The starting design is a 113-residue nanobody that sits against a mostly helical face of a response regulator receiver protein from Fischerella thermalis.

Target: MKKILLIDDNKDFRSEICQSLIKMNFHVTEAANSFVGLQLAKEHYSNLNLIICDIDMPKLDGYIIFNELRKTFKITQVPFIFLTSSGKYESHKKAIEMGAKYYLIKSLDLYKILHIICTYLITQN

Starting nanobody: QVQLVESGGGLVQPGRSLRLSCAASGYTISGSFAAWYRQAPGKQRELVASIFFDDYTYYADSVKGRFTISRDNGKNTVYLQMNSLKPEDTAVYYCNVAASGYWGQGTQVTVSS

Predicted structure:
């Protein structure tokens, strides 16, 4: 069973994605803020298959979490997908250059988001 | 445990149709995620179509309007109806259920004149 850490401070969106991923037979650990998210990522990194992280969080944004994990772990050990409410081109380019696998906009259709996540996880074996 | 058997592939002329079947055992497909992927020689495995737990369907742009994914819960089987086949559809087709690491052996589809 593939294991996902979902870091997003929006309770309704986080719950909707989490419930959908669980129904798709993924194990999901949730974090409601970036500090808890970073702590869980460090604690479970050897067992995670994917980190999905909101960029637009107060205090510590998703880029900070990514950089902290990169300092602690090799970038290629646990893949990282950013989610964001705003899809500025320069932010997308920055995320990919940093080594994120995907940069997804939350306004995408839910099923397109789920499809991208699912295809990525099941084709990495 | 989970076993997947793909069938229904073959050699067909462009413009013809095929229907692929994926029979599952050891797992109940009702209310589950299922998908068809394909892999052409020298290419990576790519998504073709998905059916989600609530019966929402999603298609790759290259097959939208030509292919239809469905399931029959009574037969525990996922289908892919492939219409207006093109040479570019030539590949081994694989099904996947429950977004699992389990793959069948695949079924070859070859579209050529």
């Amino acid at each position: 069973m593939k294991k996902i850490l979902l870091i997003d401070d929006n309770k309704d969106f986080r719950s909707e994605i989490c419930q959908s991923l669980i129904k798709m037979n993924f194990h999901v650990t949730e974090a409601a803020n970036s500090f808890v998210g970073l702590q869980l990522a460090k604690e479970h990194y050897s067992n995670l298959n994917l980190i999905i992280c909101d960029i637009d969080m107060p205090k510590l944004d998703g880029y900070i979490i990514f950089n902290e994990l990169r300092k602690t772990f090799k970038i290629t050990q646990v893949p990282f997908i950013f989610l964001t409410s705003s899809g500025k081109y320069e932010s997308h380019k920055k995320a990919i250059e940093m080594g994120a696998k995907y940069y997804l906009i939350k306004s995408l259709d839910l099923y397109k988001i789920l499809h991208i996540i699912c295809t990525y996880l099941i084709t990495q074996n | 445990q989970v076993q997947l058997v793909e069938s229904g592939g073959g050699l067909v002329q462009p413009g013809r149709s095929l229907r692929l079947s994926c029979a599952a055992s050891g797992y109940t497909i009702s209310g589950s995620f299922a998908a068809w992927y394909r892999q052409a020689p020298g290419k990576q495995r790519e998504l073709v179509a998905s059916i989600f737990f609530d019966d929402y369907t999603y298609y790759a742009d290259s097959v939208k309007g030509r292919f239809t994914i469905s399931r029959d819960n009574g037969k525990n089987t996922v289908y892919l109806q492939m219409n207006s086949l093109k040479p570019e559809d030539t590949a081994v087709y694989y099904c996947n259920v429950a977004a699992s690491g389990y793959w069948g052996q695949g079924t070859q589809v070859t579209v050529s004149s």

Numbering runs sequentially along each chain, without an antibody scheme. The binder's CDR2 loop supplies Phe52, Phe53, Asp54, Tyr56 and Tyr58, which cover target residues 20–24 and 109–115. Its Phe33, in CDR1, meets target Met24 and Cys118, while CDR3 and the framework gather around target Ile122.

All structures and outcomes here come from comparing computed models, with nothing measured. Each step makes swaps in the reference, the best design so far.

How would G31N + S100A change the binder's engagement with the target?

Prediction: It strengthens engagement, and both swaps enter the reference. Asn31 in CDR1 now grazes target Lys23, while CDR3 position 100 gives up a faint touch on target Ile122. Binder Phe33 gains packing against target His115, Thr119 and Ile122, which may outweigh the hydrogen bonds lost by binder Tyr37 and Tyr56. Neither swap can be credited alone.

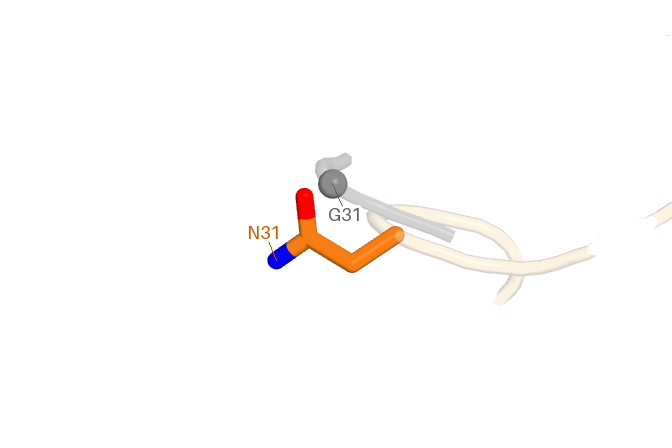
G31N, with no target residue near enough to draw; close-ups show old side chains in gray, new ones in orange and target residues in blue. In every panel, a dashed line is a polar contact in that particular model; only those that persist from model to model count as bonds in the text.

What's the binding verdict on S50R + D54L + A98V?

Prediction: Very unfavorable, with no reliable bound structure. In the reference, binder Ser50 and Asp54 hydrogen-bond to target His115 and Tyr111, and CDR3's Ala98 rests on target Phe26. Lost bonds or added bulk could be responsible.

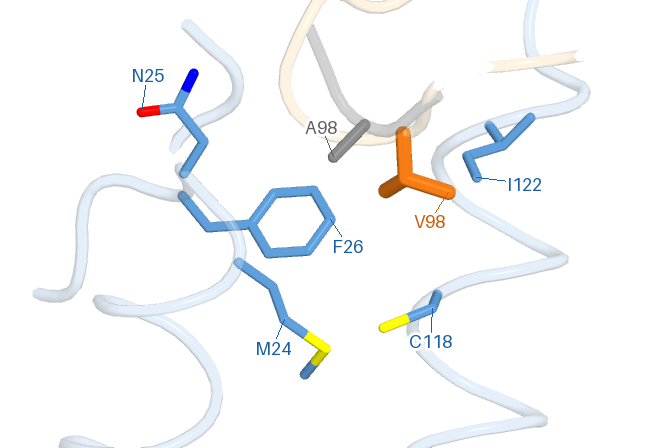
A98V, overlaid on the reference pose, near target Met24, Phe26, Cys118 and Ile122.

How does F53Y + D54N + Y56I change affinity for the target?

Prediction: Probably lowers it greatly, and the model cannot place the binder with confidence. Binder Phe53 normally lies on target Lys23 and Met24, while Asp54 and Tyr56 both press against target Tyr111. Removing a charge and a ring together may undermine that second patch.

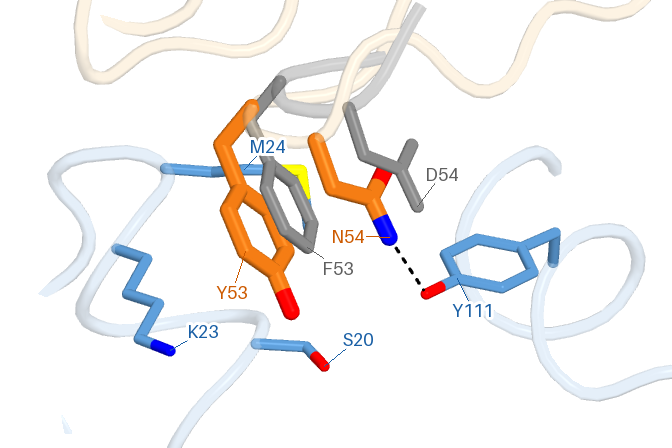
F53Y and D54N with target Ser20, Lys23, Met24 and Tyr111.

Would D54F + Y56V + A98I alter engagement?

Prediction: It weakens engagement severely, leaving the pose uncertain. Phenylalanine cannot replace Asp54's hydrogen bond to target Tyr111, valine offers that ring less surface than Tyr56, and isoleucine may crowd target Phe26. Their separate effects are unknown.

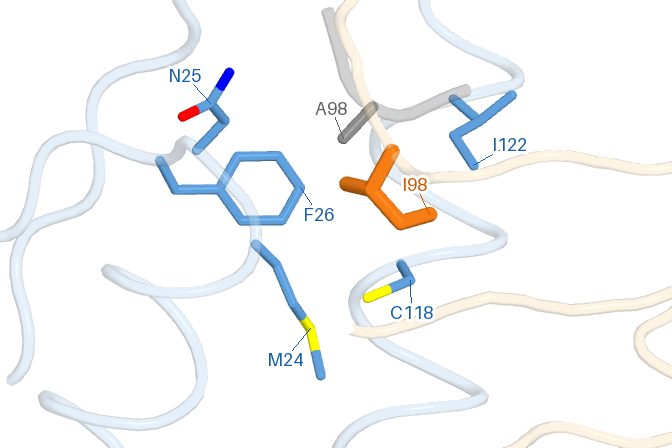
A98I among target Met24, Asn25, Phe26, Cys118 and Ile122.

What's the verdict on Y27V + N31R?

Prediction: Unfavorable, with weaker binding. In CDR1, Val27 loses tyrosine's light touch on target Asn25, and Arg31 brings a positive charge close to target Lys23, a plausible source of repulsion. Binder Phe33 also leaves target His115, though Asn96 gains a hydrogen bond to the target backbone.

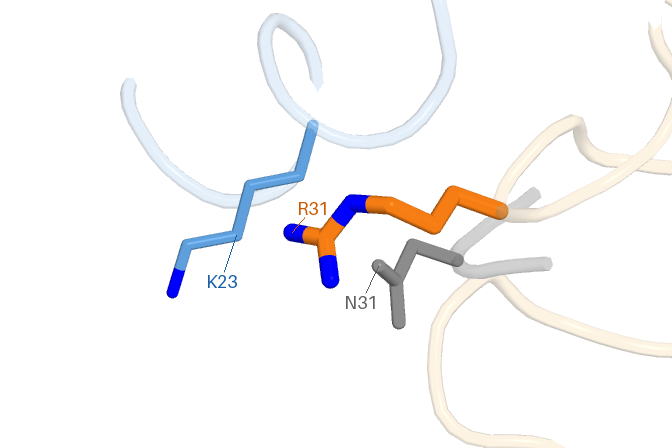
N31R beside target Lys23.

How does F53Y by itself change affinity?

Prediction: Probably raises it, so Tyr53 joins the reference. The ring lies on target Lys23 and Met24 as before, and the contacts do not explain the gain. This does suggest that the earlier trouble with F53Y + D54N + Y56I arose at position 54 or 56.

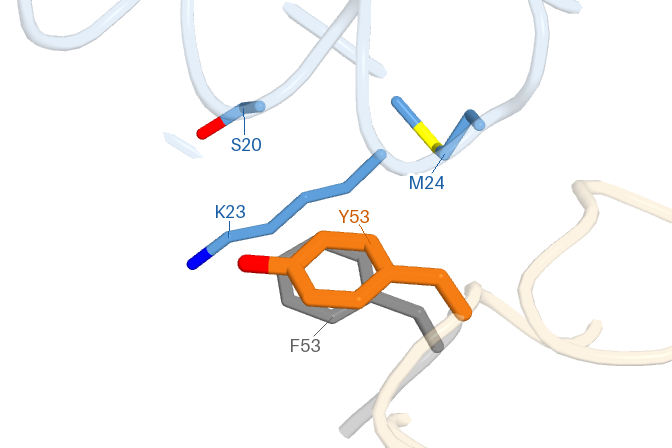
F53Y with target Ser20, Lys23 and Met24.

How would D54V change engagement?

Prediction: It weakens engagement sharply, and no dependable pose emerges. Binder Asp54 both touches target Tyr111 and hydrogen-bonds to it. Valine is similar in size but nonpolar, so this lone swap suggests that aspartate's chemistry matters here.

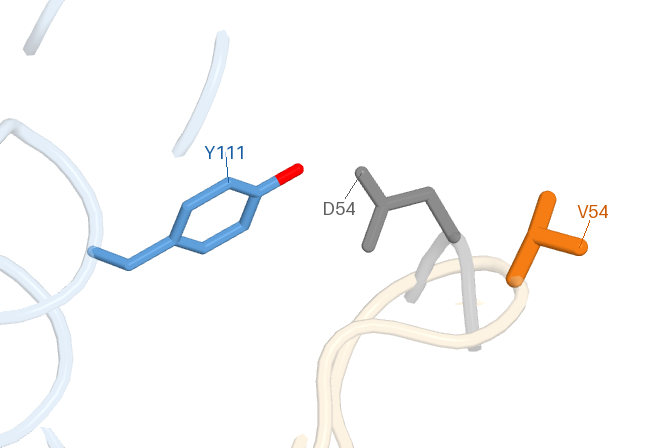
D54V, overlaid on the reference pose, beside target Tyr111.

What's the binding verdict on Y58F?

Prediction: Favorable, with stronger binding, and the swap is kept. Without its hydroxyl, this CDR2 ring stays on target His115 and also reaches Lys112. Binder Ala98 settles against target Cys118 and Ile122, and Ala99 forms a backbone hydrogen bond with target Lys2, though Ala100 loses its bond to target Asn125. The gain may partly reflect this reseating of CDR3.

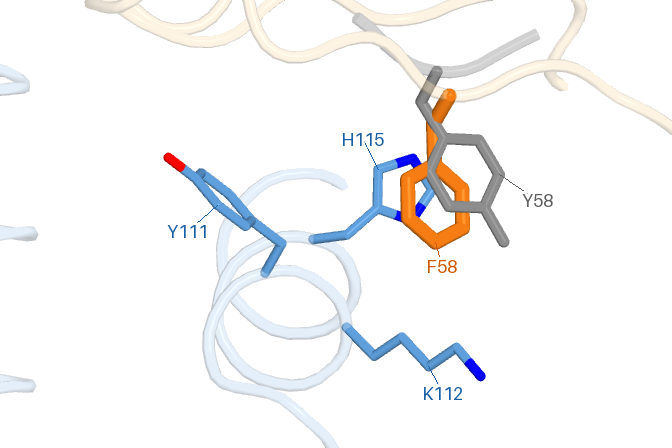
Y58F with target Tyr111, Lys112 and His115.

What does Y56L + G101Y do to affinity?

Prediction: Probably lowers it greatly, with no convincing complex. Leucine replaces the binder ring lying on target Tyr111, while tyrosine adds bulk where CDR3's flexible Gly101 just brushes target Asn125. Either could be at fault.

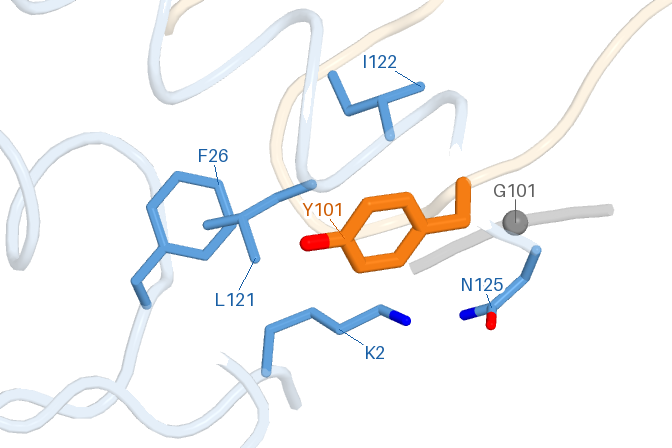
G101Y near target Lys2, Phe26, Ile122 and Asn125.

How would Y102W affect engagement?

Prediction: It weakens engagement. Binder Tyr102 skims target Asn125, whereas tryptophan finds no lasting partner. Binder Asn96 loses its hydrogen bond to Asn125, and Ala99 loses its hold on target Lys2 and Phe26. The larger ring seems to unsettle CDR3, despite a new contact between binder Tyr37 and target Thr123.

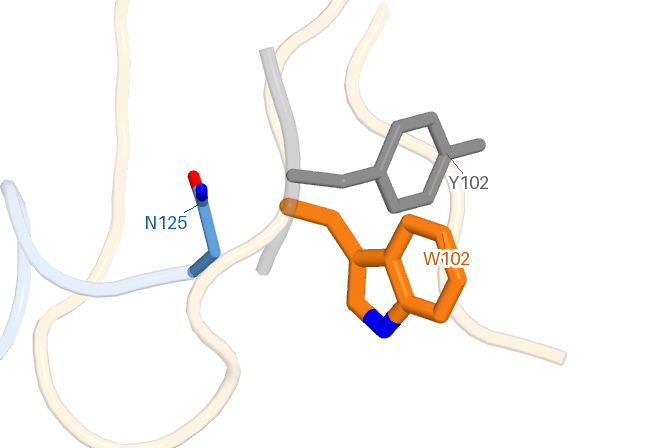
Y102W beside target Asn125.

What's the verdict on Y53L?

Prediction: Very unfavorable, and the binder's placement becomes uncertain. Tyr53 covers target Lys23 and Met24. Leucine could in principle suit their greasy stretches, so the chemistry offers no clear reason for so large a loss.

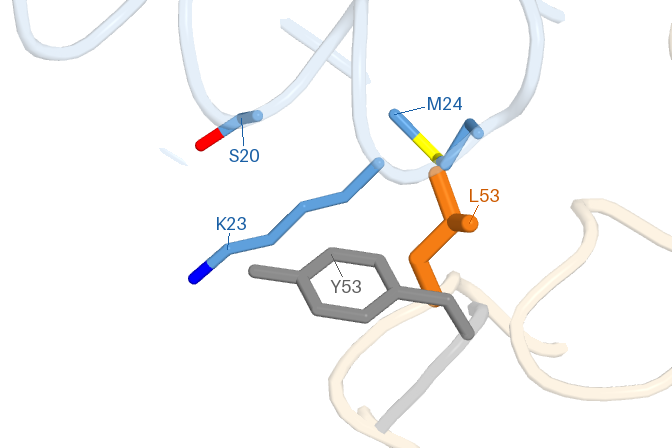
Y53L, overlaid on the reference pose, with target Ser20, Lys23 and Met24.

How does N96V change affinity?

Prediction: Probably leaves it unchanged, and the reference keeps Asn96. Valine preserves this CDR3 position's packing on target Ile122 but drops the hydrogen bond to target Asn125. New contacts from binder Tyr27 to target Asn25 and binder Phe33 to target Met24 may compensate.

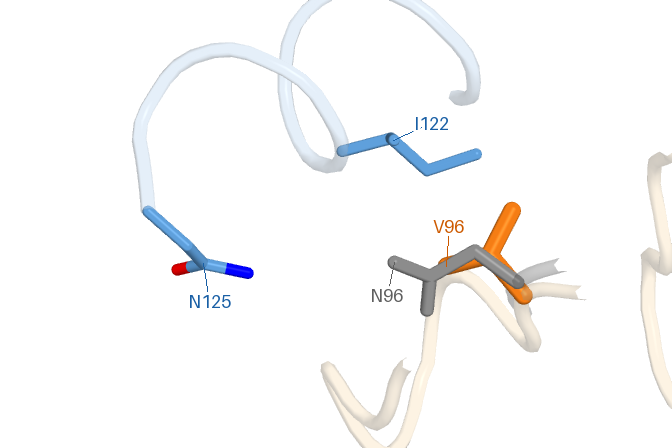
N96V with target Ile122 and Asn125.

How would Y53I change engagement?

Prediction: It weakens engagement severely, yielding no trustworthy pose. Isoleucine branches close to the backbone and may sit poorly where binder Tyr53 meets target Lys23 and Met24, though no contacts are available to confirm this.

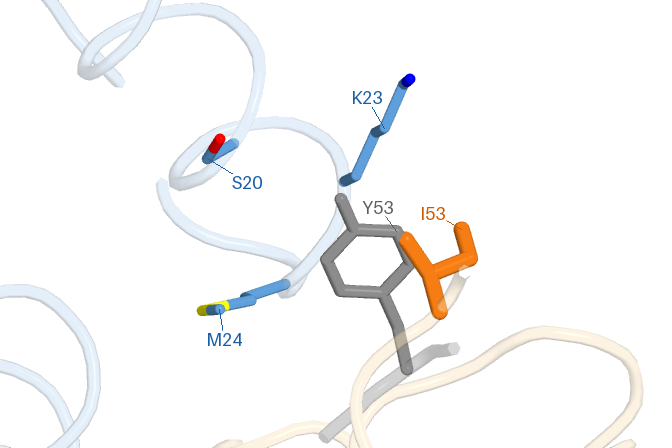
Y53I with target Ser20, Lys23 and Met24.

What's the binding verdict on A35F?

Prediction: Very unfavorable, with no well-defined complex. Ala35, at the end of CDR1, only grazes target Ile122. That might look like a gap to fill, but there is probably too little room for a ring.

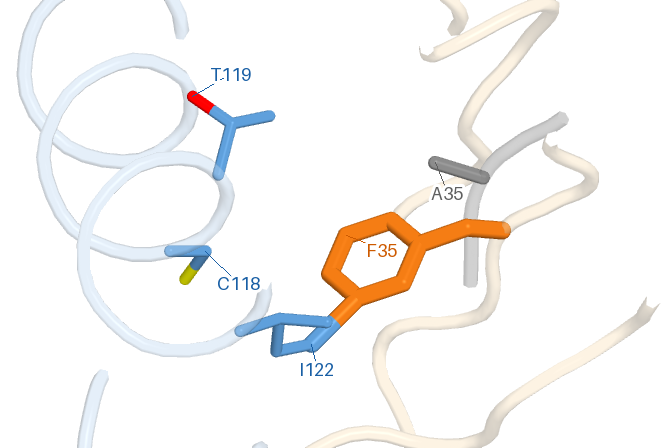
A35F facing target Cys118, Thr119 and Ile122.

How does F52M + Y53L + D54G change affinity?

Prediction: Probably lowers it greatly, and the model finds no secure placement. Binder Phe52 spans target Met24, Tyr111, Leu114 and His115. These swaps remove its ring, the neighboring ring and Asp54's hydrogen bond to target Tyr111 all at once, so the cause cannot be isolated.

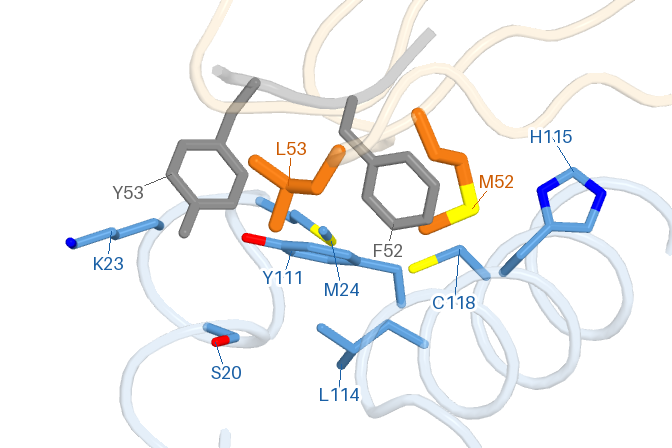
F52M and Y53L near target Lys23, Met24, Tyr111, Leu114 and His115.

Would S50D alter engagement?

Prediction: It weakens engagement greatly. Aspartate keeps this CDR2 position's hydrogen bond to target His115, but binder Phe33 loses its packing on His115 and Thr119, and binder Asn31 loses a backbone bond to target Asn25. A larger, charged group here may disturb the surrounding fit even with its own bond intact.

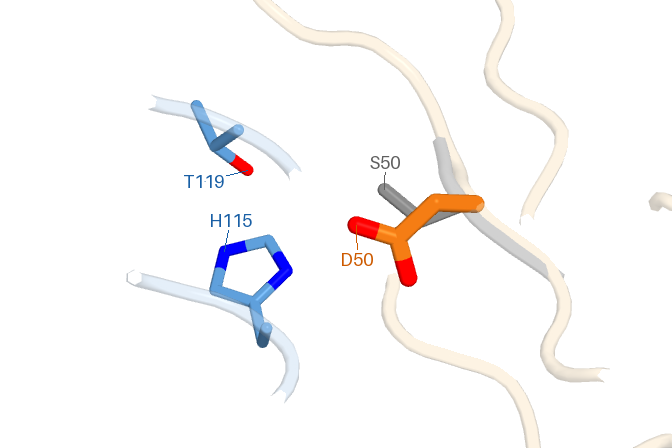
S50D with target His115 and Thr119.

What's the verdict on S30G + F52M + Y53L?

Prediction: Favorable, with stronger binding, and all three swaps are kept. Binder Met52 reaches the same four target residues as phenylalanine, and Leu53 adds target Ser20 to Lys23 and Met24. Position 30 makes no steady contact before or after, but nearby Ser32 gains a hydrogen bond to target Asn25. Binder Asn31 and Asn96 each lose a hydrogen bond, and Phe58 leaves target Lys112.

Leu53 fared badly alone, so its value apparently depends on its neighbors. Compared with F52M + Y53L + D54G, this design both retains Asp54 and adds Gly30, and either could explain the difference.

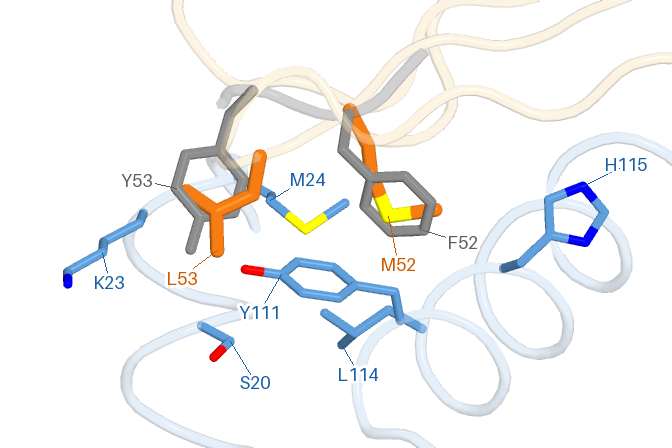
F52M and Y53L with target Ser20, Lys23, Met24, Tyr111, Leu114 and His115.

This design is the best overall, with a confidently modelled interface and much stronger predicted binding than the start. It carries S30G + G31N + F52M + F53L + Y58F + S100A.

Final nanobody: QVQLVESGGGLVQPGRSLRLSCAASGYTIGNSFAAWYRQAPGKQRELVASIMLDDYTFYADSVKGRFTISRDNGKNTVYLQMNSLKPEDTAVYYCNVAAAGYWGQGTQVTVSS

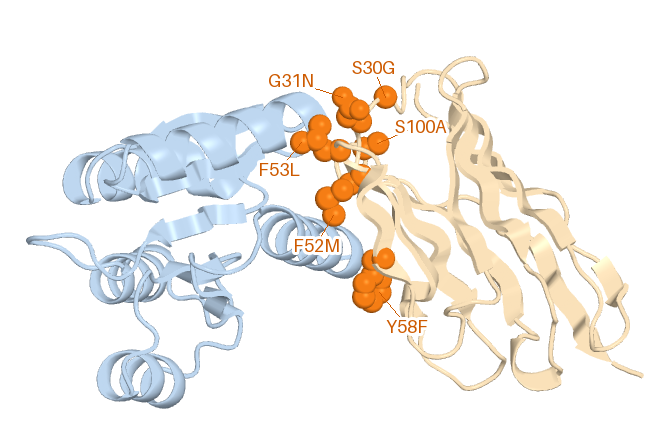
The final complex, with the target pale blue, the binder pale orange and side chains that differ from the start as orange spheres.

For this target, the predictions favor a largely hydrophobic CDR2 surface with a polar anchor. Binder position 52 suits phenylalanine or methionine across target Met24, Tyr111, Leu114 and His115. Position 53 suits a ring over target Lys23 and Met24, with leucine succeeding only alongside Gly30 and Met52. Asp54 and Tyr56 hold target Tyr111, and every variant replacing either fares badly, although Tyr56 is never changed alone. Phenylalanine is preferred to tyrosine at 58, against target His115.

Elsewhere, the models favor binder Phe33 along target His115, Cys118, Thr119 and Ile122, small CDR3 residues at 98 and 99, and CDR1 hydrogen bonds to target Asn25. Position 96 accepts asparagine or valine against target Ile122. They disfavor bulk at binder positions 35 and 102, charge at 50 and, less certainly, a positive side chain at 31 beside target Lys23.